Antibody Fv variants against a bacterial DUF6968 domain-containing protein

Target, the DUF6968 domain-containing protein: MSKLAPIPTDFTSIVASREFEIIQSGVLNKLIVQVGMPIQDVETVDGYDWRCPVRIIDGDTIRERRACGVDSFQALHLAMQLIQDEVNQIAAEEGSHVNLFS

Starting Fv, numbered sequentially along each chain: VH: EVKLVESGGGLVKPGGSLKLSCAASGFTLKDNVVSWVRQTADKRLEWVASIFVNGIILYSGSVKGRFTISRDIARNILYLQMSSLRSEDTAMYYCARLDVKKPAYDHWGQGTLVTVSS VL: DVVVTQTPLSLPVSLGDQASISCRSSEVLNNWFNLTYLEWYLQKPGQSPKLLIYKGSNRAPGVPDRFSGSGSGTDFTLKISRVEAEDLGVYYCFDNPIRSPKFGGGTKLEIK

Predicted complex (target, then binder):
């Protein structure tokens, strides 16, 4: 059997975006989270599963992630949970303060 | 020892101007957030303005356009230039340091009284 | 604008009593993200406010463990398990979103 392909993180399009303000060590910046269109390109032994790409933009730092699911709905749901966890982890860092940009 | 000392308060007429100072020691304004917070006679507290480490400034809606926060990094002094003063601006004005690790206001000065009266 | 409602306005106690002070924000700040920036301050007569609790439940250095903060979303509580004379004064909650931080109206903790 051939080895399964690595799971990509790239976007085809942005489905939703949310902007926060963040204070880290007294510096006020933006934090942007983005979710992309779910894509059925995750190779499995029985076919293809779905991934939902996630991008976290924290000042100059860009992190690209993804969540995988058996359908597009599950992949999207898990991507939203991933975003929630990432934002909460950033907010838990010493000296961090994160709010919705309004 | 962290200290904040406000000065420049006094009696002014409505429509007048006043400049408050906050002398900071034991830390640098370059690397810390310091804000103005005021307390009216009924003991209500109101955030007034903040200047962040990267120079971004935020004002409460009640003072935006009338007050200007600034800092002199070399002298380690925070300022509040107040203009178009109203009777509702009468308050004790505190400066308070936002501890960058919490973050929260962990040190406050003693305050300086501003009275706006005819 | 955010409205921060603090109850009660006055809380008469005997020394050694348990005390409970409530703070409610009108704005549901990031319930889905569970971001909490509620602070508690004590102002004793003739003094400046002093930080007690930050981020909802973290005690500031030097604050006795008889003080505890709890809550999430819009509803927060400060509890004092055994009130001492040094605890008397006015307590303020502070809802600290970056752009429009707001203090509660205060709760005076005083002897019956």
């Amino acid at each position: 059997m051939s080895k399964l392909a690595p799971i990509p993180t790239d976007f085809t399009s942005i489905v939703a975006s949310r902007e926060f303000e963040i204070i880290q060590s007294g510096v006020l910046n933006k934090l942007i989270v983005q979710v992309g269109m779910p894509i059925q390109d995750v190779e499995t032994v029985d076919g293809y599963d779905w991934r939902c790409p996630v991008r976290i933009i924290d000042g100059d730092t860009i992190r690209e992630r993804r969540a995988c699911g058996v359908d597009s709905f599950q992949a999207l749901h898990l991507a939203m949970q991933l975003i929630q966890d990432e934002v909460n982890q950033i907010a838990a860092e010493e000296g961090s303060h994160v709010n919705l940009f309004s | 020892e962290v200290k904040l000392v406000e000065s420049g308060g006094g009696l002014v007429k409505p429509g007048g101007s006043l400049k408050l100072s906050c002398a900071a020691s034991g830390f640098t304004l370059k690397d810390n957030v310091v804000s103005w917070v005021r307390q009216t006679a009924d003991k209500r507290l109101e955030w007034v303005a903040s200047i962040f480490v990267n120079g971004i400034i935020l004002y409460s809606g009640s003072v935006k356009g009338r007050f200007t926060i600034s800092r002199d990094i070399a002298r380690n002094i925070l300022y509040l230039q107040m203009s178009s003063l109203r009777s509702e601006d009468t308050a004790m004005y505190y400066c308070a340091r936002l501890d960058v690790k919490k973050p929260a206001y962990d040190h406050w000065g003693q305050g300086t009284l501003v009275t706006v009266s005819s | 604008d955010v409205v921060v409602t603090q109850t009660p306005l006055s809380l008469p106690v005997s020394l050694g009593d348990q005390a409970s002070i409530s703070c409610r924000s009108s704005e549901v700040l990031n319930n889905w993200f569970n971001l909490t920036y509620l602070e508690w301050y004590l102002q004793k007569p003739g003094q400046s406010p002093k930080l007690l609790i930050y981020k909802g439940s973290n005690r500031a250095p030097g604050v006795p463990d008889r003080f505890s903060g709890s809550g999430s979303g819009t509803d927060f509580t400060l509890k004092i398990s055994r009130v001492e004379a040094e605890d008397l004064g006015v307590y303020y909650c502070f809802d600290n979103p970056i752009r429009s931080p707001k203090f509660g109206g205060g709760t005076k903790l005083e002897i019956k």

Every structure and binding outcome here was computed, and none was measured.

The first variant combined heavy-chain V100I with light-chain F33S. The valine had rested against target S25, and the phenylalanine against target F20, Q84 and V87. With both changes in place, the binder was predicted to match the parent, the best design so far, which was kept. The isoleucine still met S25, while the serine only grazed target N88 and A91. Light-chain W32 picked up V87, perhaps offsetting the missing ring.

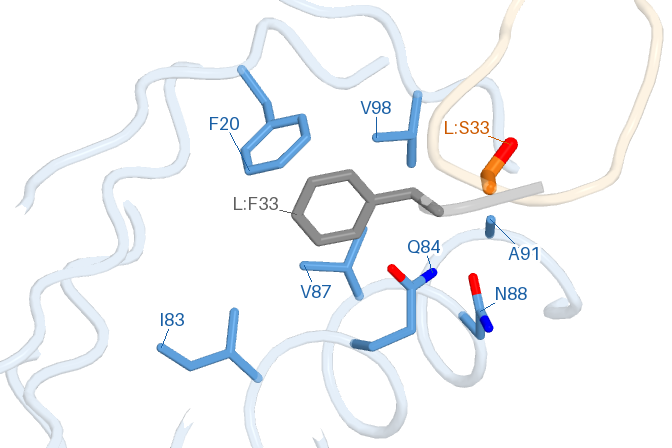
Light-chain F33S near target F20, Q84 and V87, with the old side chain gray, the new one orange and target residues blue. Only one of the repeated predictions is pictured each time, with dashes for its possible hydrogen bonds; the text follows the consensus of the predictions, so the two can differ.

Next came heavy-chain I56L and light-chain P97S, where the isoleucine had touched target L28 and the proline had skimmed target N99. The modelled binder appeared level with the parent, and neither change was kept. Leucine offered L28 a similar hydrocarbon surface and serine stayed peripheral, although light-chain I98 lost its own contact with L28.

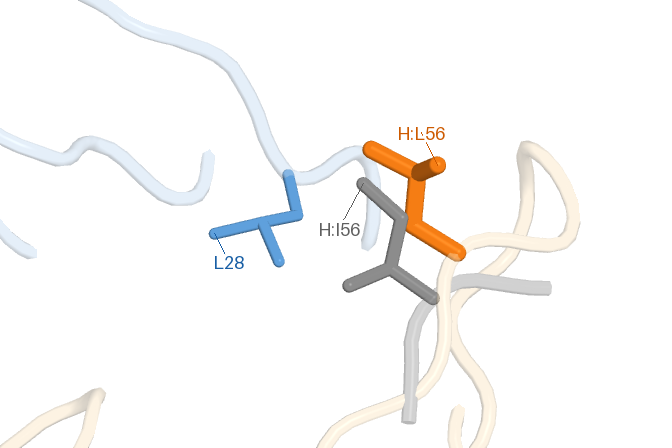
Heavy-chain I56L beside target L28.

Light-chain Y37W replaced a CDR-L1 tyrosine that lay against target H97 and V98 and hydrogen-bonded to the V98 backbone. The change was predicted to boost binding, and the variant became the parent. Tryptophan contacted target H97 and N99, without that hydrogen bond in this model, and light-chain L35 gained target F20. The broader ring may have covered this strand more fully.

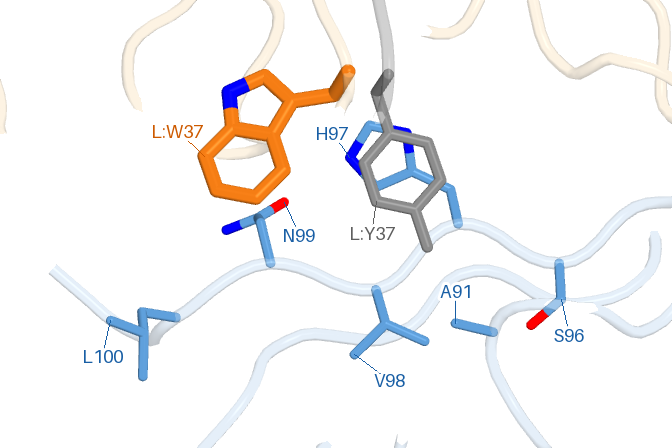
Light-chain Y37W beside target H97, V98 and N99.

Light-chain F33I and R99S were then tried together. The phenylalanine had touched target R18, F20, I83, Q84 and V87, and the arginine had contacted target F101 and formed a salt bridge with target E21. The interface was computed to bind about as well as before, so the parent stayed. Isoleucine met target F20 and V98, and serine hydrogen-bonded to E21. Light-chain W32 gained contacts while light-chain L35 and W37 lost some, which may have evened out.

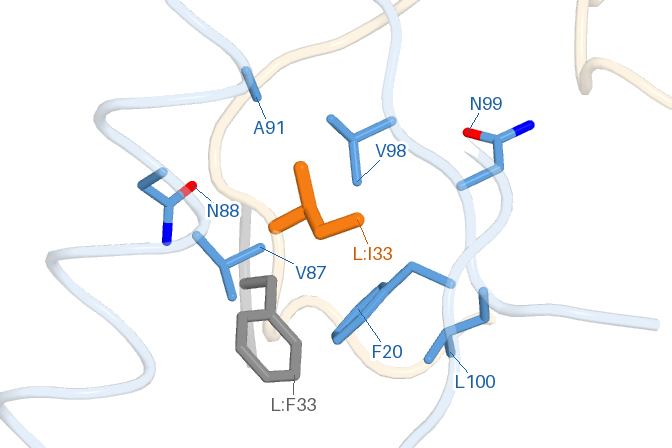
Light-chain F33I near target F20, V87 and V98.

Light-chain N96S altered a CDR-L3 residue whose backbone hydrogen-bonded to target H97. With serine in place, predicted binding matched the parent's, and the change was dropped. The bond survived, as might be expected when the main chain supplies it.

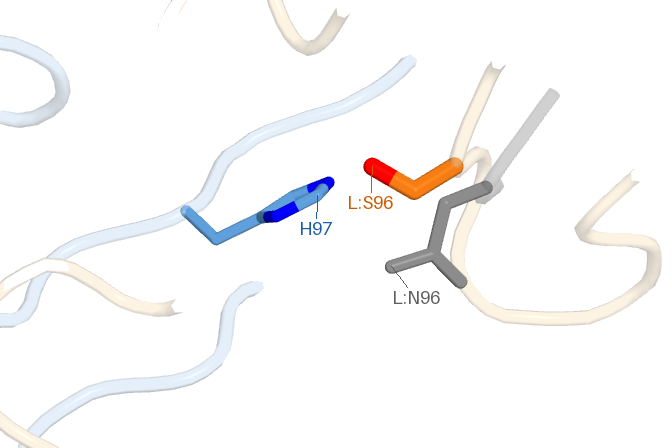
Light-chain N96S beside target H97.

Light-chain P97K replaced a proline in faint contact with target H97 and N99. In the prediction, the binder appeared equal to the parent, which was retained. Lysine reached a hydrogen bond with target S102, but a bond from a flexible side chain to the end of a chain probably adds little.

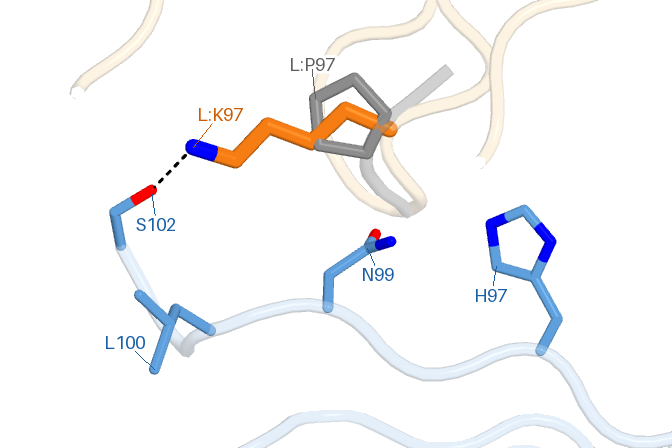
Light-chain P97K near target H97, N99 and S102.

Light-chain N30V changed a CDR-L1 asparagine that only brushed target L100. It was predicted to compromise binding and was discarded. Valine grazed target R18 and L100. Elsewhere, light-chain I98 lost its backbone hydrogen bond to target N99, while light-chain W37 gained a bond to target V98. The slight local contacts did not explain the result, though a branched residue may have disturbed the loop.

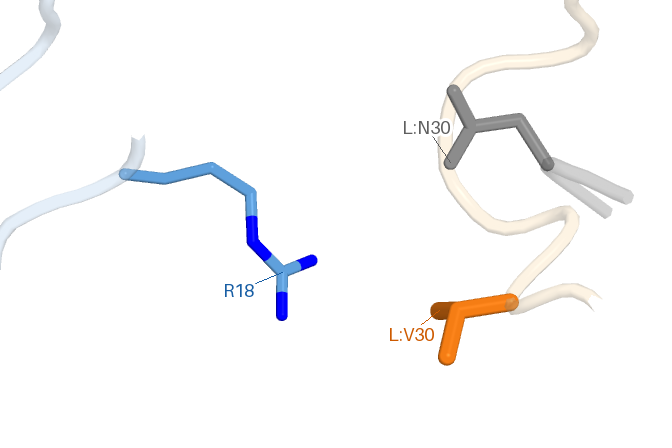
Light-chain N30V near target R18, with the old binder laid onto the new pose.

Heavy-chain N54R replaced a CDR-H2 asparagine that touched target V27 and hydrogen-bonded to the backbone of target L28. The modelled interface bound worse, and the parent stood. Arginine kept the V27 contact but not the bond, and heavy-chain L58 came away from L28. A short amide probably suited this strand edge better than a long, charged side chain.

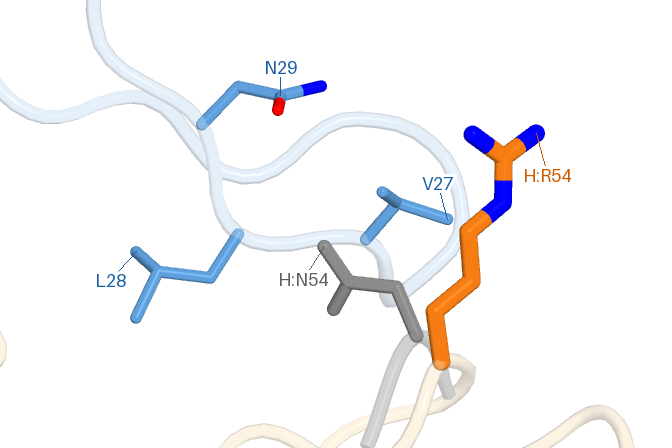
Heavy-chain N54R beside target V27, L28 and N29.

Light-chain L35I was paired with light-chain P97N. The leucine had lain against target F20 and V98, and the proline had scarcely reached target H97 and N99. With the pair in place, the binder was predicted to outperform the parent, and both changes were carried forward. Isoleucine sat against A91 and A92 on the target's helix, while asparagine only skimmed N99. Light-chain W32 gained target F20 and V87 and a backbone hydrogen bond to target N88, though it lost target M80 and light-chain F33 lost target I83 and Q84. A better seating of CDR-L1 seemed plausible, but neither change was tested alone.

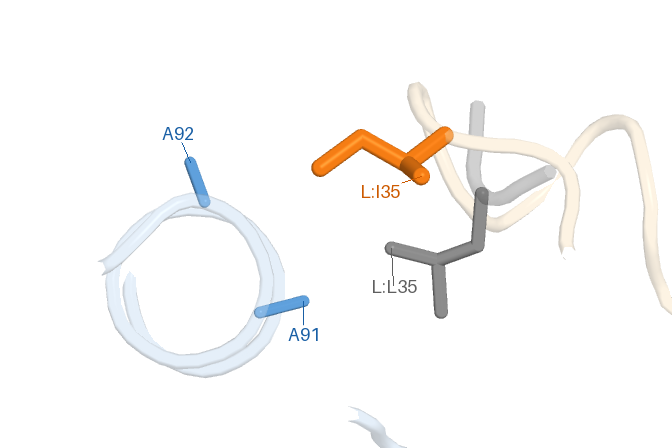
Light-chain L35I beside target A91 and A92, with the old binder laid onto the new pose.

Light-chain W32Y replaced a tryptophan that touched target F20, Q84 and V87 and made backbone hydrogen bonds to target Q84 and N88. The modelled binder appeared to underperform the parent, and the change was set aside. Tyrosine kept the three side-chain contacts and the Q84 bond but lost the N88 bond, suggesting a less favorable placement of the loop.

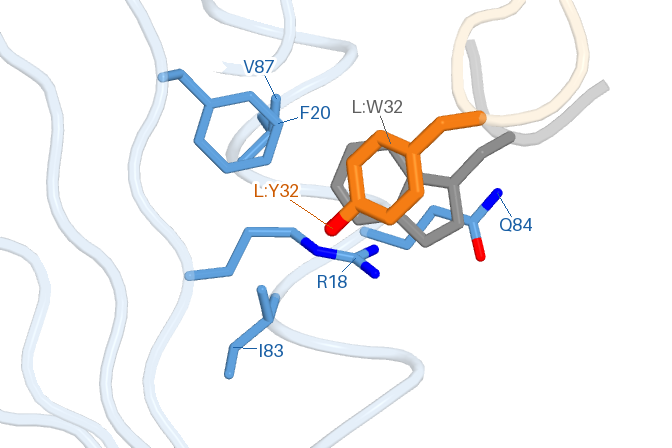
Light-chain W32Y near target F20, Q84 and V87.

Light-chain R99S was tried alone, removing the arginine that formed a salt bridge with target E21. It was predicted to strengthen binding, and this variant became the parent. Serine hydrogen-bonded to E21 through both its backbone and its side chain. Light-chain F33 gained target N99, while light-chain W37 lost a contact with target V98. Two short-range bonds may have served better than a flexible ion pair. The earlier tie involving R99S had come with light-chain F33I, a different parent and no such backbone bond.

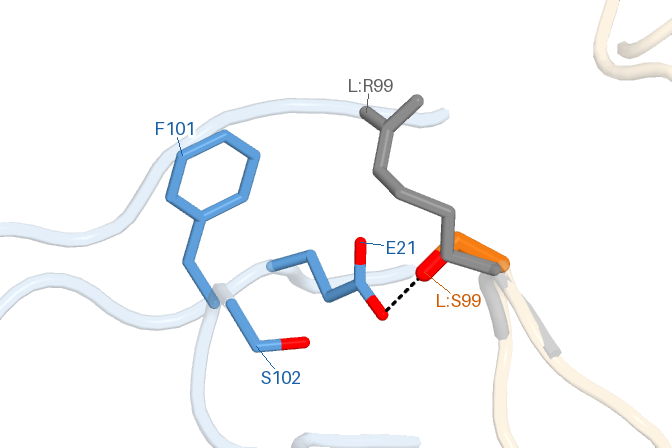
Light-chain R99S near target E21, F101 and S102.

Light-chain W32F returned to the tryptophan that contacted target F20, Q84 and V87 and bonded through its backbone to target Q84 and N88. The computed interface bound about the same, and tryptophan was kept. Phenylalanine preserved all of these interactions, so a single ring seemed sufficient here.

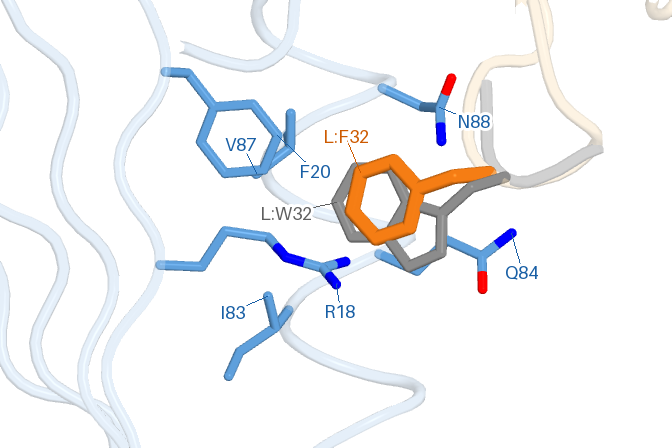
Light-chain W32F near target F20, Q84, V87 and N88.

Heavy-chain P103Q changed a CDR-H3 proline resting against target H97. With glutamine in place, the binder was predicted to match the parent, which stayed. Glutamine touched target S96 as well as H97. Heavy-chain K101 gained a salt bridge with target E94 but lost its backbone bond to target G95, and heavy-chain V100 left target S25. The gains and losses probably cancelled.

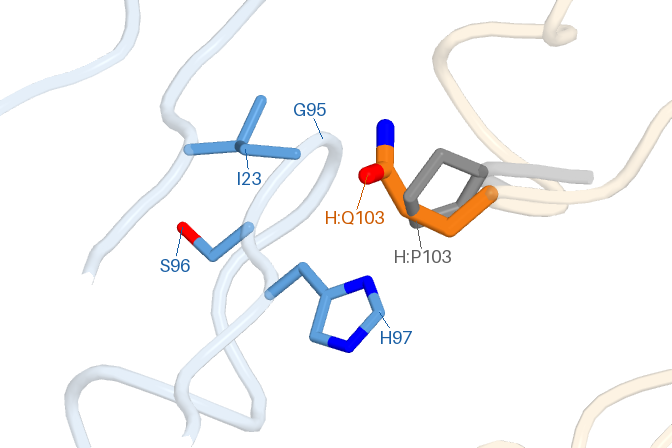
Heavy-chain P103Q beside target G95, S96 and H97.

Light-chain W32Y was then combined with light-chain F33I. The tryptophan had held its contacts with target F20, Q84, V87 and N88, and the phenylalanine had touched target F20, V87, V98 and N99. In the model, the binder appeared comparable to the parent, and neither change was adopted. This time tyrosine kept both backbone bonds and added a bond to the Q84 backbone. That may have made up for isoleucine touching only F20, and for light-chain V28 and L29 losing target L100.

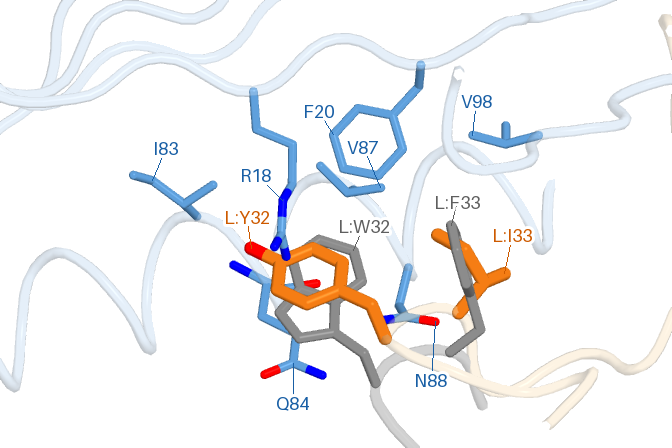
Light-chain W32Y and F33I near target F20, Q84, V87 and N88.

Light-chain W32F was also combined with light-chain I35L. The tryptophan had spanned target F20, Q84, V87 and N88, and the isoleucine had rested on target A91 and A92. The pair was predicted to weaken binding and was not kept. Phenylalanine shifted to target M80 and Q84 and lost the N88 bond, leucine moved to target F20, V87 and V98, and light-chain V28 and L29 lost target L100. Since W32F alone had been neutral, the leucine, by itself or in this pairing, probably unseated the loop.

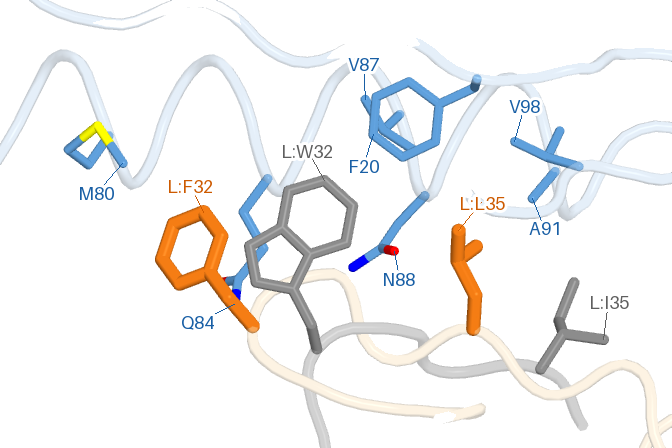
Light-chain W32F and I35L near target F20, M80, Q84, V87 and A91.

The best design overall carried light-chain L35I, Y37W, P97N and R99S. It was predicted to bind far better than the starting Fv, with a confidently modelled interface.

Its sequence: VH: EVKLVESGGGLVKPGGSLKLSCAASGFTLKDNVVSWVRQTADKRLEWVASIFVNGIILYSGSVKGRFTISRDIARNILYLQMSSLRSEDTAMYYCARLDVKKPAYDHWGQGTLVTVSS VL: DVVVTQTPLSLPVSLGDQASISCRSSEVLNNWFNITWLEWYLQKPGQSPKLLIYKGSNRAPGVPDRFSGSGSGTDFTLKISRVEAEDLGVYYCFDNNISSPKFGGGTKLEIK

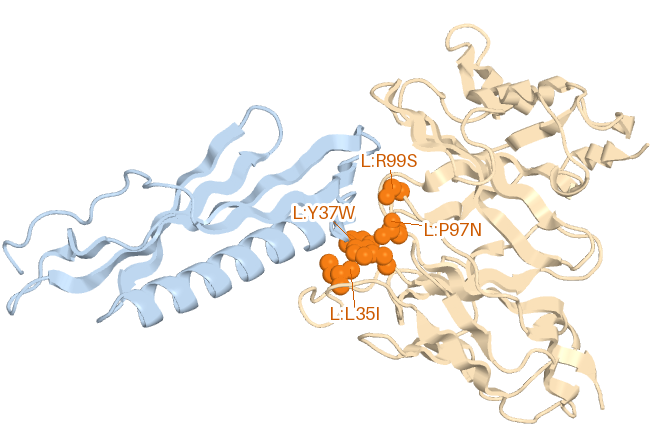
The whole final complex, with the target pale blue, the binder pale orange and side chains that differ from the start as orange spheres.

Against this target, the predictions favored a CDR-L1 seated along the helix from Q84 to A92. That meant an aromatic residue at light-chain 32 against target F20, Q84 and V87, with its backbone bonded to target N88, and probably isoleucine at light-chain 35 against target A91 and A92. They favored tryptophan at light-chain 37 over target H97, and a small hydrogen-bonding serine at light-chain 99 beside target E21. Light-chain I98, contacting target E21 to I23, H97 and N99, and heavy-chain F52, contacting target I23 and L28, supplied hydrophobic surface but were never varied. Light-chain 33, 96 and 97 and heavy-chain 56, 100 and 103 seemed tolerant, though several were changed only in pairs. The predictions disfavored valine at light-chain 30, arginine in place of the backbone-bonding asparagine at heavy-chain 54, and CDR-L1 changes that gave up the bond to target N88.